# A minibinder at the Trp75 surface of a response regulator

The starting design is a helical minibinder of 63 residues, modelled against a response regulator from Gloeobacterales (the target sequence may be a single domain of it).

Target: MRSEKILLFENHTFYSNRIRTGLFSQGYQVLCHGDLDRLDEIIQSEIPYLVIIGIQLEGTDPYLPTRYCQACYPWMPVVYLADRSSPVEPLERVQILQQGCTDVLLKRVDRLEILLQRVHDLLRPGTLVDRRALLRAYAEEMPAAL

Starting design: MKEVAKKGLRKFARSAFKKAKRSGRKSSDEVADLLMERVSRYNPFSKEELRKIIEDVKREFEQ

The predicted pose of the binder on its target:
Amino acid sequence: MRSEKILLFENHTFYSNRIRTGLFSQGYQVLCHGDLDRLDEIIQSEIPYLVIIGIQLEGTDPYLPTRYCQACYPWMPVVYLADRSSPVEPLERVQILQQGCTDVLLKRVDRLEILLQRVHDLLRPGTLVDRRALLRAYAEEMPAAL
Amino acid sequence: MKEVAKKGLRKFARSAFKKAKRSGRKSSDEVADLLMERVSRYNPFSKEELRKIIEDVKREFEQ
């Protein structure tokens, strides 16, 4: 087995190829899947160091997969790729992170280096990802609600 | 911590030990240490609980 294995769930071939190539150049083994139908089975068999979810479920809760991963594999970082051009607002970022994501990034080819850096940071030995501290920091950027 | 997460950890560990046994490249002690390092980075259980679960699974693969 090569070094750290990453699962990429992305159904747009252009994006998945760009992301896979970038992560491979940094020494990661990347496995790509075009749907979320067998998410749990694939995670259990591959035992990845990190999962990237770029697929949005239509007509239902888009965060059901990330909440599932947090419930079953709370130690495993999950990066959610938001398919939009506008930045994720601080309040919205907090709300997304509360849905079981370790991080949320824009799905943009011209921002691939940001994704590569964040994956590297999340997988660096000895790095503690304190989701409660992260969520608290984002909440402090919002107006007080009383 | 939820029983679902403990079940997930056991399945994760069984897959890791099974792969190591097939390859012969890592001892079960090395696999257990690598698993502890991976699962401790987000600390939803005490490290003692995590170690106990991993060691229980390791014993399934030791002779």

Two binder helices lie across two target loops, one holding Ile47, Pro48 and Tyr49, the other running from Tyr73 to Pro77. The binder's Leu9, Phe12 and Val39 gather around the target's Trp75, while its Ser15, Lys19, Arg38 and Arg41 form hydrogen bonds to the target backbone. Every structure and outcome here is a computed estimate, plausible but never measured. Each variant is made from the best design so far, the incumbent, and compared with it.

## Helix 2 and the polar end of helix 1

The first mutation is Val39 to Leu, in helix 2, where the valine rests on the target's Trp75. In this binder, it is predicted to reduce binding greatly, and the starting design stays. No reliable bound arrangement emerges. Leucine is also hydrophobic but reaches farther and branches later, so shape may matter beside the indole ring.

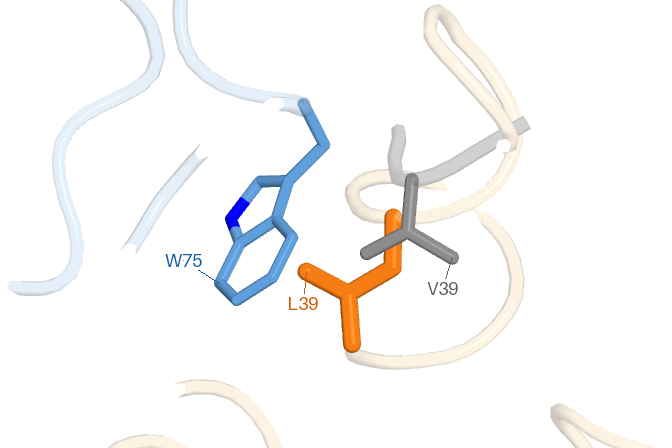
Val39 to Leu beside target Trp75, with the old side chain in gray, the new one in orange and the target in blue. Dashes in these pictures mark polar contacts in a single prediction; the text follows the consensus of the predictions, so the two can differ.

Lys19 to Glu reverses a charge in helix 1, where the lysine bonds to the backbone of target Ser45 and lies near the like-charged target Lys5. Grafting it onto the incumbent sharply loosens the predicted grip. The binder's placement becomes uncertain. Although glutamate might attract Lys5, it cannot donate a hydrogen bond to a backbone carbonyl, which may matter more.

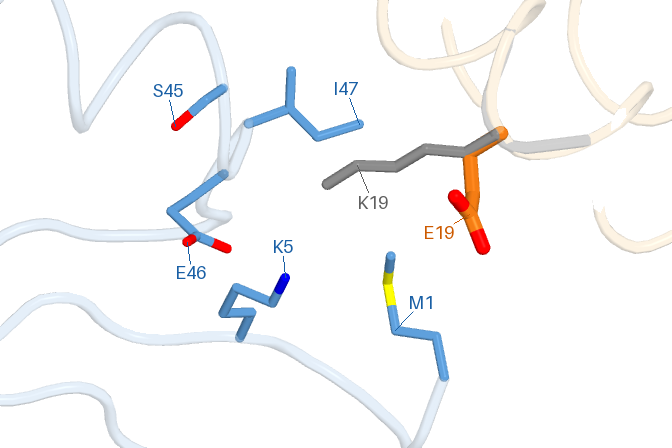
Lys19 to Glu, laid onto the incumbent's pose, with target Lys5, Ser45 and Glu46.

Arg41 to Ala shortens a helix 2 residue that bonds to the backbone of target Leu122. Provided the alanine is present, the binder's hold is expected to loosen greatly. The modelled complex is too doubtful to supply contacts. A methyl group probably cannot reach this edge of the site, so nothing replaces what arginine offered.

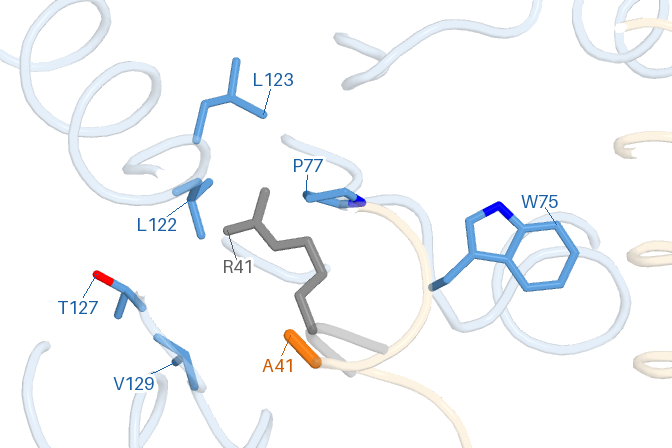
Arg41 to Ala, with target Leu122, Leu123 and Val129.

Val39 to Tyr puts an aromatic ring where the valine meets target Trp75. Under this variant, interaction is predicted to be strongly disfavoured. The binder finds no convincing seat. Aromatic rings can pair well with tryptophan, but this one may need more room than the helix leaves it.

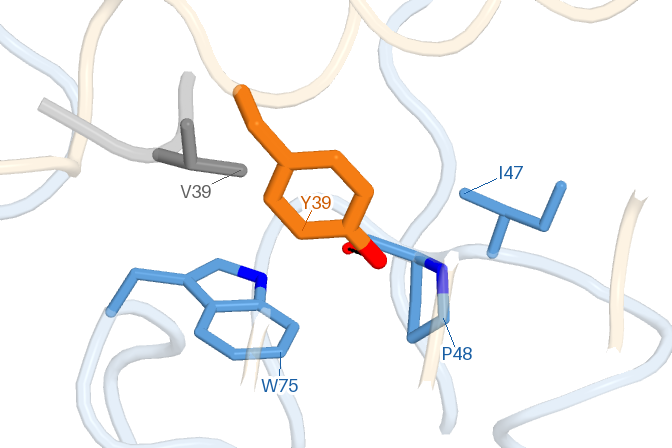
Val39 to Tyr, with target Ile47, Pro48 and Trp75.

Arg38 to Thr alters the neighbouring binder residue, which lies against target Tyr49 and bonds to the backbone of target Ile47 and Pro48. The binder bearing it is predicted to stick far worse than the incumbent. Its contacts cannot be assigned with confidence. Threonine is polar, but probably too short to span the gap to that loop.

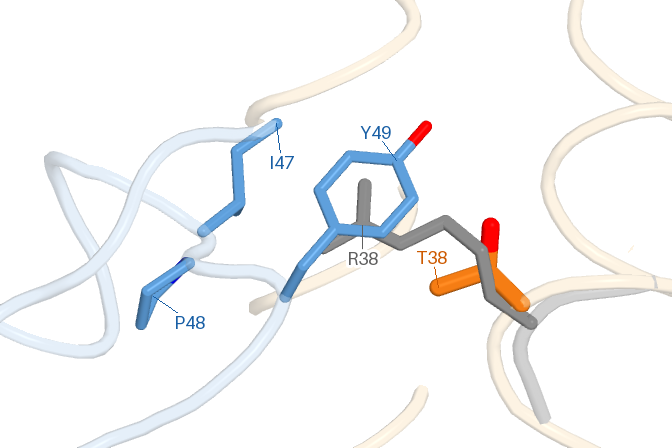
Arg38 to Thr, laid onto the incumbent's pose, with target Ile47, Pro48 and Tyr49.

Lys19 to His replaces the lysine near target Ser45 and Lys5 with a mostly neutral ring. In this binder, the mutation severely reduces predicted binding. No dependable pose results. Histidine can donate a hydrogen bond, but its shorter, stiffer side chain may not deliver it to the same place.

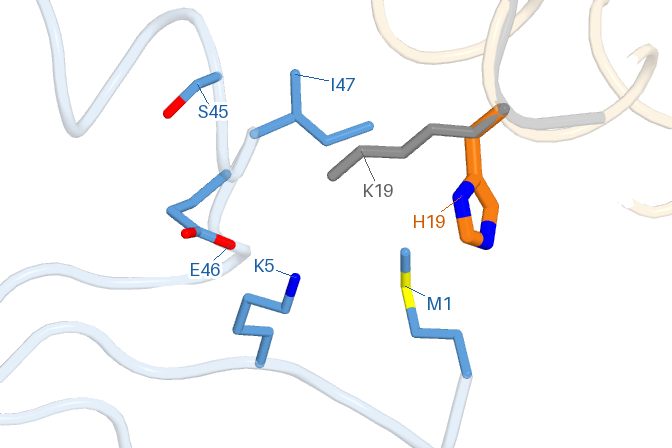
Lys19 to His, laid onto the incumbent's pose, with target Lys5, Ser45 and Ile47.

Lys19 to Tyr brings a longer aromatic side chain to the same contact with target Ser45. Grafted onto the incumbent, it greatly weakens the computed grip, and the binding geometry is again unresolved. Glutamate, histidine and tyrosine all remove the like-charge pairing, which suggests that lysine's flexible reach to the backbone outweighs any repulsion.

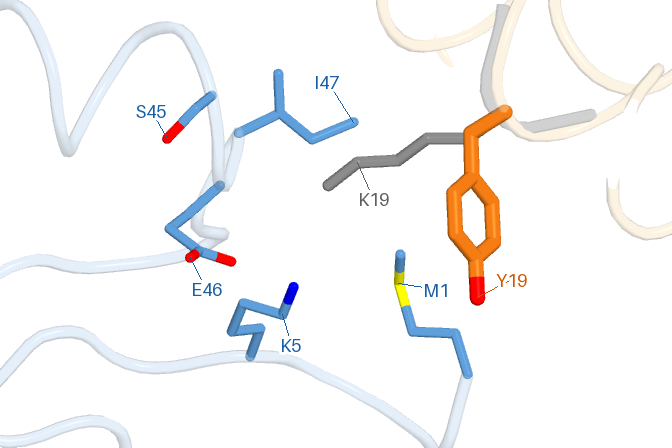
Lys19 to Tyr, laid onto the incumbent's pose, with target Lys5, Ser45 and Ile47.

## The start of helix 1 and the central contacts

Val4 to Pro falls in the first turn of helix 1, where the valine leans on target Cys72. Provided the proline is present, the binder's hold is expected to tighten, and this variant becomes the incumbent. Proline itself only grazes target Ala71 and Cys72, but binder Ala5 gains a backbone-to-backbone hydrogen bond with that Ala71. Farther away, binder Arg41 adds a bond to the backbone of target Arg124, and binder Phe45 replaces its neighbour Pro44 against target Pro74. Proline is often comfortable at the start of a helix, and may help by setting the adjacent backbone in place.

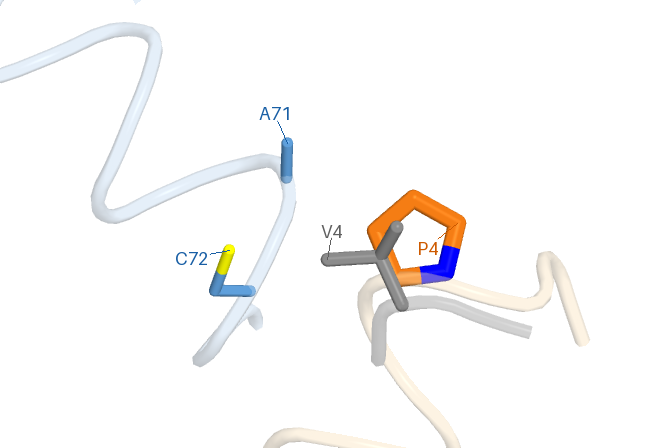
Val4 to Pro, with target Ala71 and Cys72.

Val39 to Ile, made with Pro4 in place, adds a carbon to the side chain facing target Trp75. Under this variant, the modelled interaction is strongly disfavoured. Isoleucine still touches Trp75, but the surroundings shift. Binder Phe12 leaves target Ile43, binder Arg41 loses its bond to target Arg124, and binder Phe45 moves from target Pro74 to Trp75. The binder's Lys19 and Pro44 pick up target Ile47 and Pro74, respectively. The added bulk may reseat this particular design, though these mixed changes do not clearly explain so large a loss.

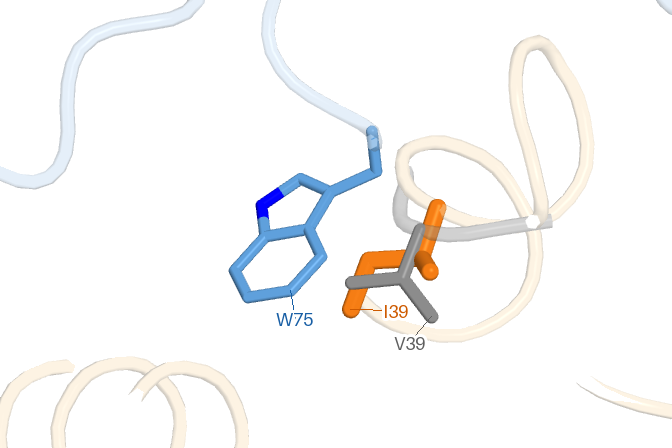
Val39 to Ile, with target Trp75.

Arg38 to Phe exchanges the arginine on the target's Ile47 to Tyr49 loop for a nonpolar ring. The binder bearing it is expected to stick worse than the incumbent. Phenylalanine lies against target Tyr49 and Trp75, but the backbone hydrogen bonds disappear, as does the contact of binder Phe12 with target Ile43. Aromatic packing apparently does not repay the lost bonds.

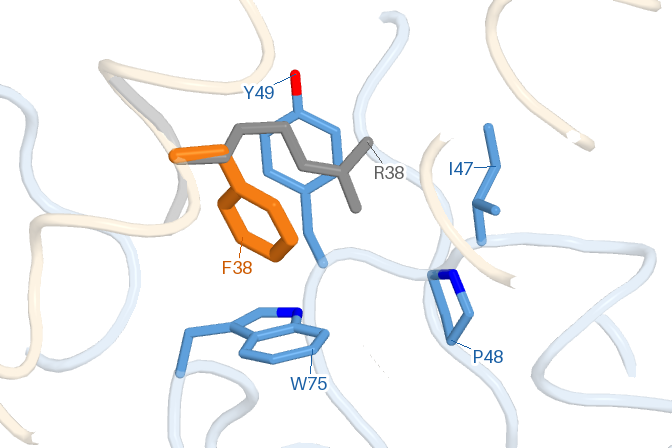
Arg38 to Phe, with target Ile47, Pro48, Tyr49 and Trp75.

Ala5 to Ile enlarges the helix 1 residue that sits on target Pro74 and bonds through its backbone to target Ala71. In this binder, the mutation is computed to reduce binding drastically. No trustworthy complex is obtained. A bond between backbones requires a close approach, which a bulky, branched side chain could prevent.

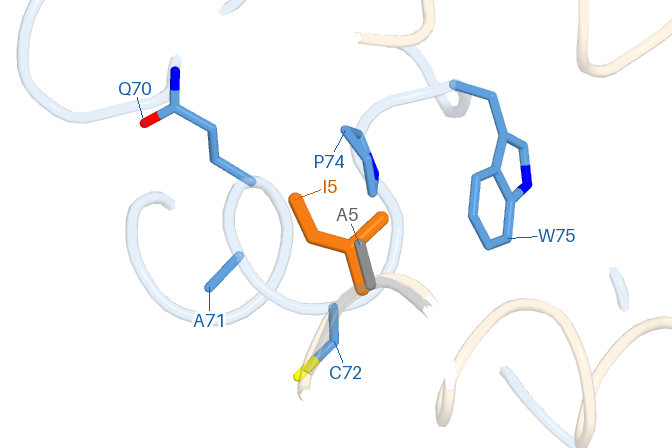
Ala5 to Ile, laid onto the incumbent's pose, with target Ala71, Cys72 and Pro74.

Phe12 to Ile changes the middle of helix 1, where the ring nestles among target Ile43, Ile47, Tyr73 and Trp75. Grafting it onto the incumbent leaves the predicted grip about the same, and Phe12 is retained. Isoleucine keeps these partners except Ile43. Binder Pro4 settles against target Ala71, while binder Arg38 loses its bond to target Pro48. The patch seems to need hydrophobic bulk more than an aromatic ring.

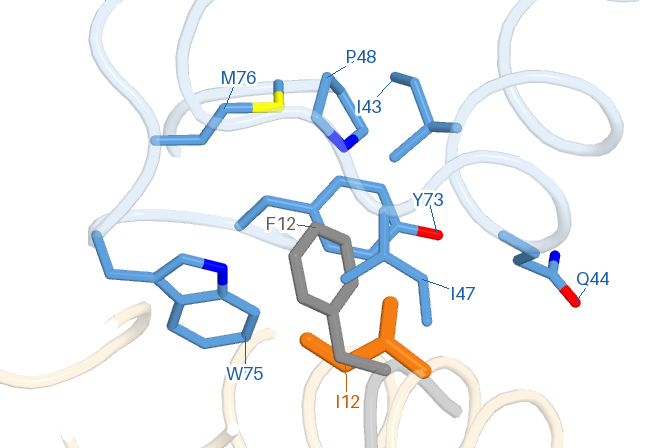
Phe12 to Ile, with target Ile43, Ile47, Tyr73 and Trp75.

Ser15 to Leu, a turn farther along, replaces a serine bonded to the backbone of target Gln44. With the leucine present, the binder's hold is predicted to loosen greatly. Where the binder would sit is unclear. Leucine has no hydroxyl to offer and may also crowd a close polar contact.

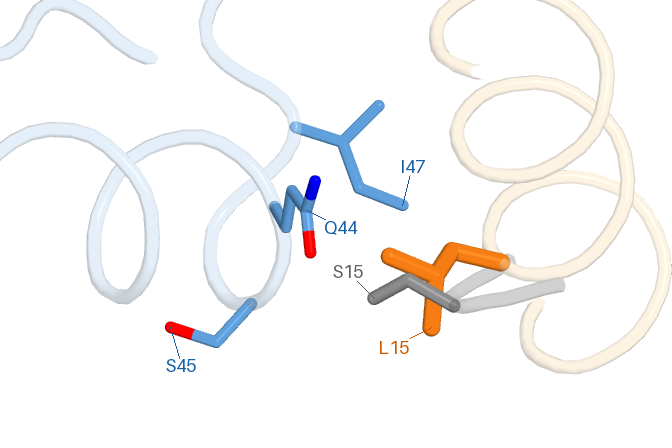
Ser15 to Leu, with target Gln44, Ser45 and Ile47.

## The end of helix 2 and the adjoining loop

Arg41 to Met removes the charge from a binder residue that now bonds to the backbone of target Leu122, Leu123 and Arg124 and rests against Leu123. Under this variant, interaction is expected to be heavily disfavoured. Methionine merely brushes target Leu128, Val129 and Arg131. It appears to give up the hydrogen bonds without gaining useful packing in return.

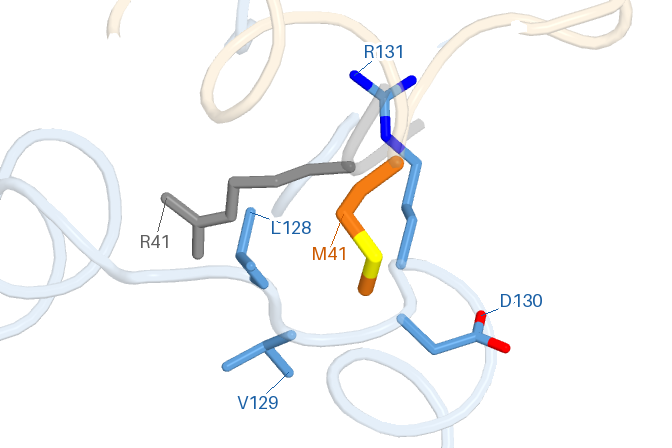
Arg41 to Met, with the old binder laid onto the new pose, near target Leu128, Val129 and Arg131.

Arg41 to Phe puts a rigid ring in place of the same backbone-bonding arginine. The binder bearing it is predicted to stick about as well as the incumbent, which keeps Arg41. The ring finds target Leu128. Binder Tyr42 trades target Trp75, Pro77 and Leu122 for Asp130, and the binder's Pro4 and Lys19 gain contact with target Ala71 and Ile47, respectively. Packing can apparently stand in for the hydrogen bonds here, if the side chain makes a firm contact.

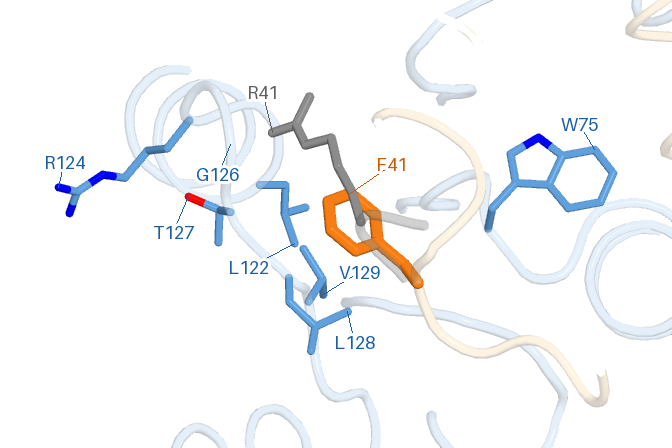
Arg41 to Phe, with target Leu122, Arg124 and Leu128.

Tyr42 to Arg alters the end of helix 2, where the tyrosine touches target Trp75, Pro77 and Val129 and bonds to the backbone of target Leu122. In this binder, the mutation boosts predicted binding, and it joins Pro4 in the incumbent. Arginine keeps only the Trp75 and Pro77 contacts. Binder Pro44 takes over from binder Phe45 at target Pro74, and binder Arg41 loses its packing with target Leu123 and its bond to target Arg124. The contacts alone do not explain the gain, although attraction between the cation and the indole ring is one possibility.

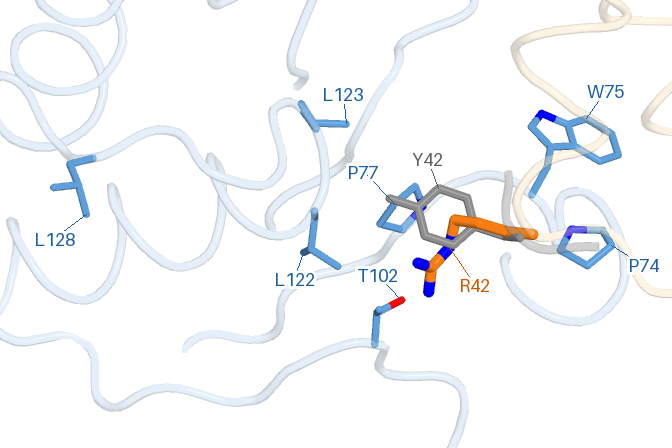
Tyr42 to Arg, with target Trp75, Pro77 and Leu122.

Asn43 to Gly removes a side chain in the following binder loop that only skims target Pro74 and Trp75. Grafting it onto the incumbent improves the modelled grip, so it is carried forward with Pro4 and Arg42. Glycine scarcely reaches Trp75, but binder Phe45 now lies against that ring. Glycine permits backbone angles that are costly for most residues, and may let the loop turn more easily toward the target.

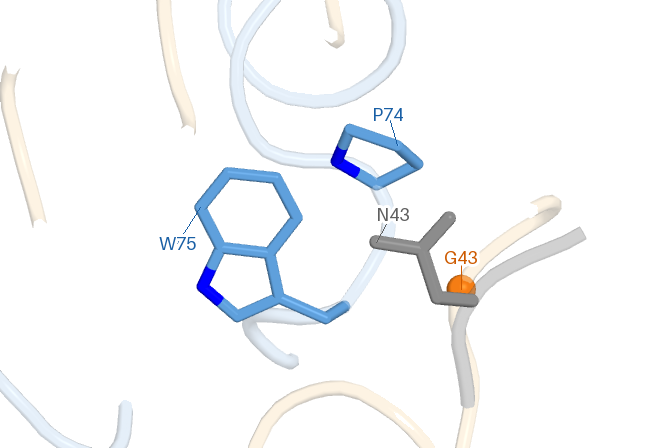
Asn43 to Gly, with target Pro74 and Trp75.

## Helix 2 against the target's Tyr49 and Trp75

Arg38 to Met places a long, uncharged side chain where arginine bonds to the backbone of target Ile47 and Pro48 and leans on target Tyr49. Provided the methionine is present, the binder's hold is expected to loosen. Methionine touches Ile47 and Tyr49 without those bonds. Binder Glu37 gains a hydrogen bond to target Tyr49, and binder Arg41 packs against that tyrosine and forms a salt bridge with target Glu4, while binder Lys19 leaves target Ile47. As with threonine and phenylalanine, the likely deficit is a donor long enough to reach the loop backbone.

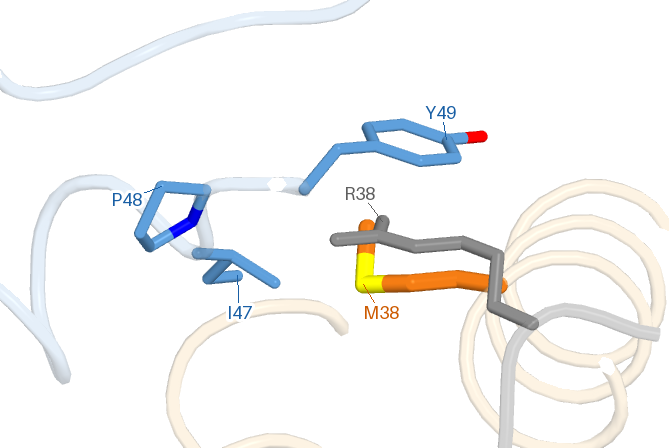
Arg38 to Met, with target Ile47, Pro48 and Tyr49.

Val39 to Ile returns in the incumbent carrying Arg42 and Gly43, where the valine still meets target Trp75. Under this variant, predicted interaction is essentially unaffected, and valine stays. Isoleucine keeps the Trp75 contact, with no changes elsewhere. Since the same mutation was very costly earlier, the altered helix end and loop may make the interface more tolerant of extra bulk.

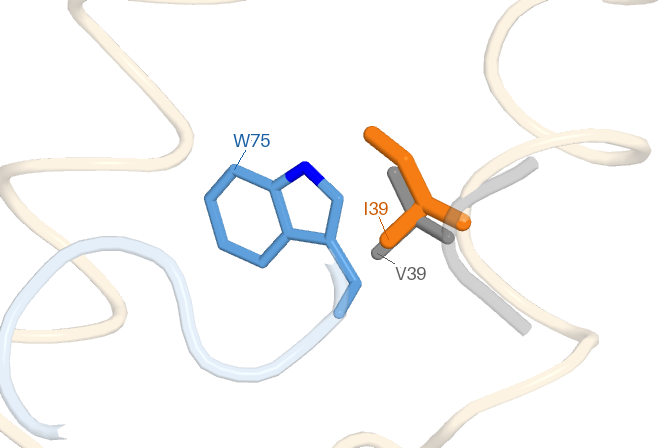
Val39 to Ile, shown beside target Trp75.

## The interface as a whole

The best design combines Val4 to Pro, Tyr42 to Arg and Asn43 to Gly. It is predicted to bind far better than the starting design, and its interface is modelled with confidence.

Final design: MKEPAKKGLRKFARSAFKKAKRSGRKSSDEVADLLMERVSRRGPFSKEELRKIIEDVKREFEQ

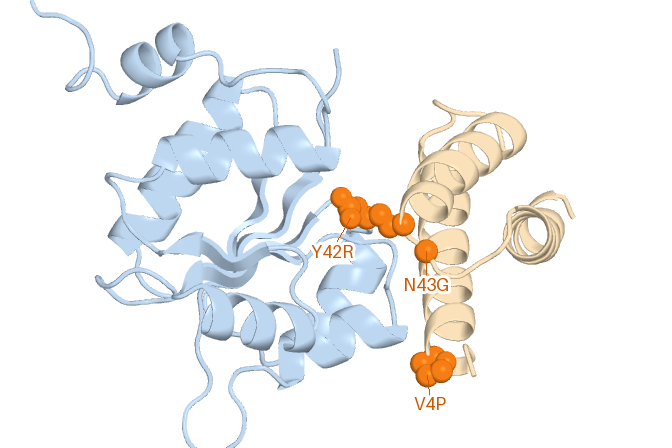
The final complex, with the target in pale blue, the binder in pale orange and the side chains that differ from the start as orange spheres.

The predictions favour a binder that surrounds the target's Trp75, here with Leu9, Phe12, Val39, Arg42 and Phe45, and covers the target's Pro74 with Ala5 and Pro44. Binder position 12 suits a substantial hydrophobic residue, either phenylalanine or isoleucine, and position 42 does better with arginine than with tyrosine. Valine is safest at position 39: leucine and tyrosine fare badly in the starting design, and isoleucine is tolerated only in the design with Arg42 and Gly43.

Around this centre, the predictions favour hydrogen bonds to the target backbone, from a small hydroxyl at binder position 15, lysine at 19 and arginine at 38. Every replacement tried at these positions weakens predicted binding, even those that remove an apparent charge repulsion. Position 41 accepts arginine for bonding or phenylalanine for packing, whereas alanine and methionine are best avoided.

At the margins of the interface, the predictions favour proline at binder position 4 and glycine at 43, which hardly touch the target and probably act by positioning their neighbours. Position 5 is best kept small, so that the binder's backbone can approach the target's Ala71.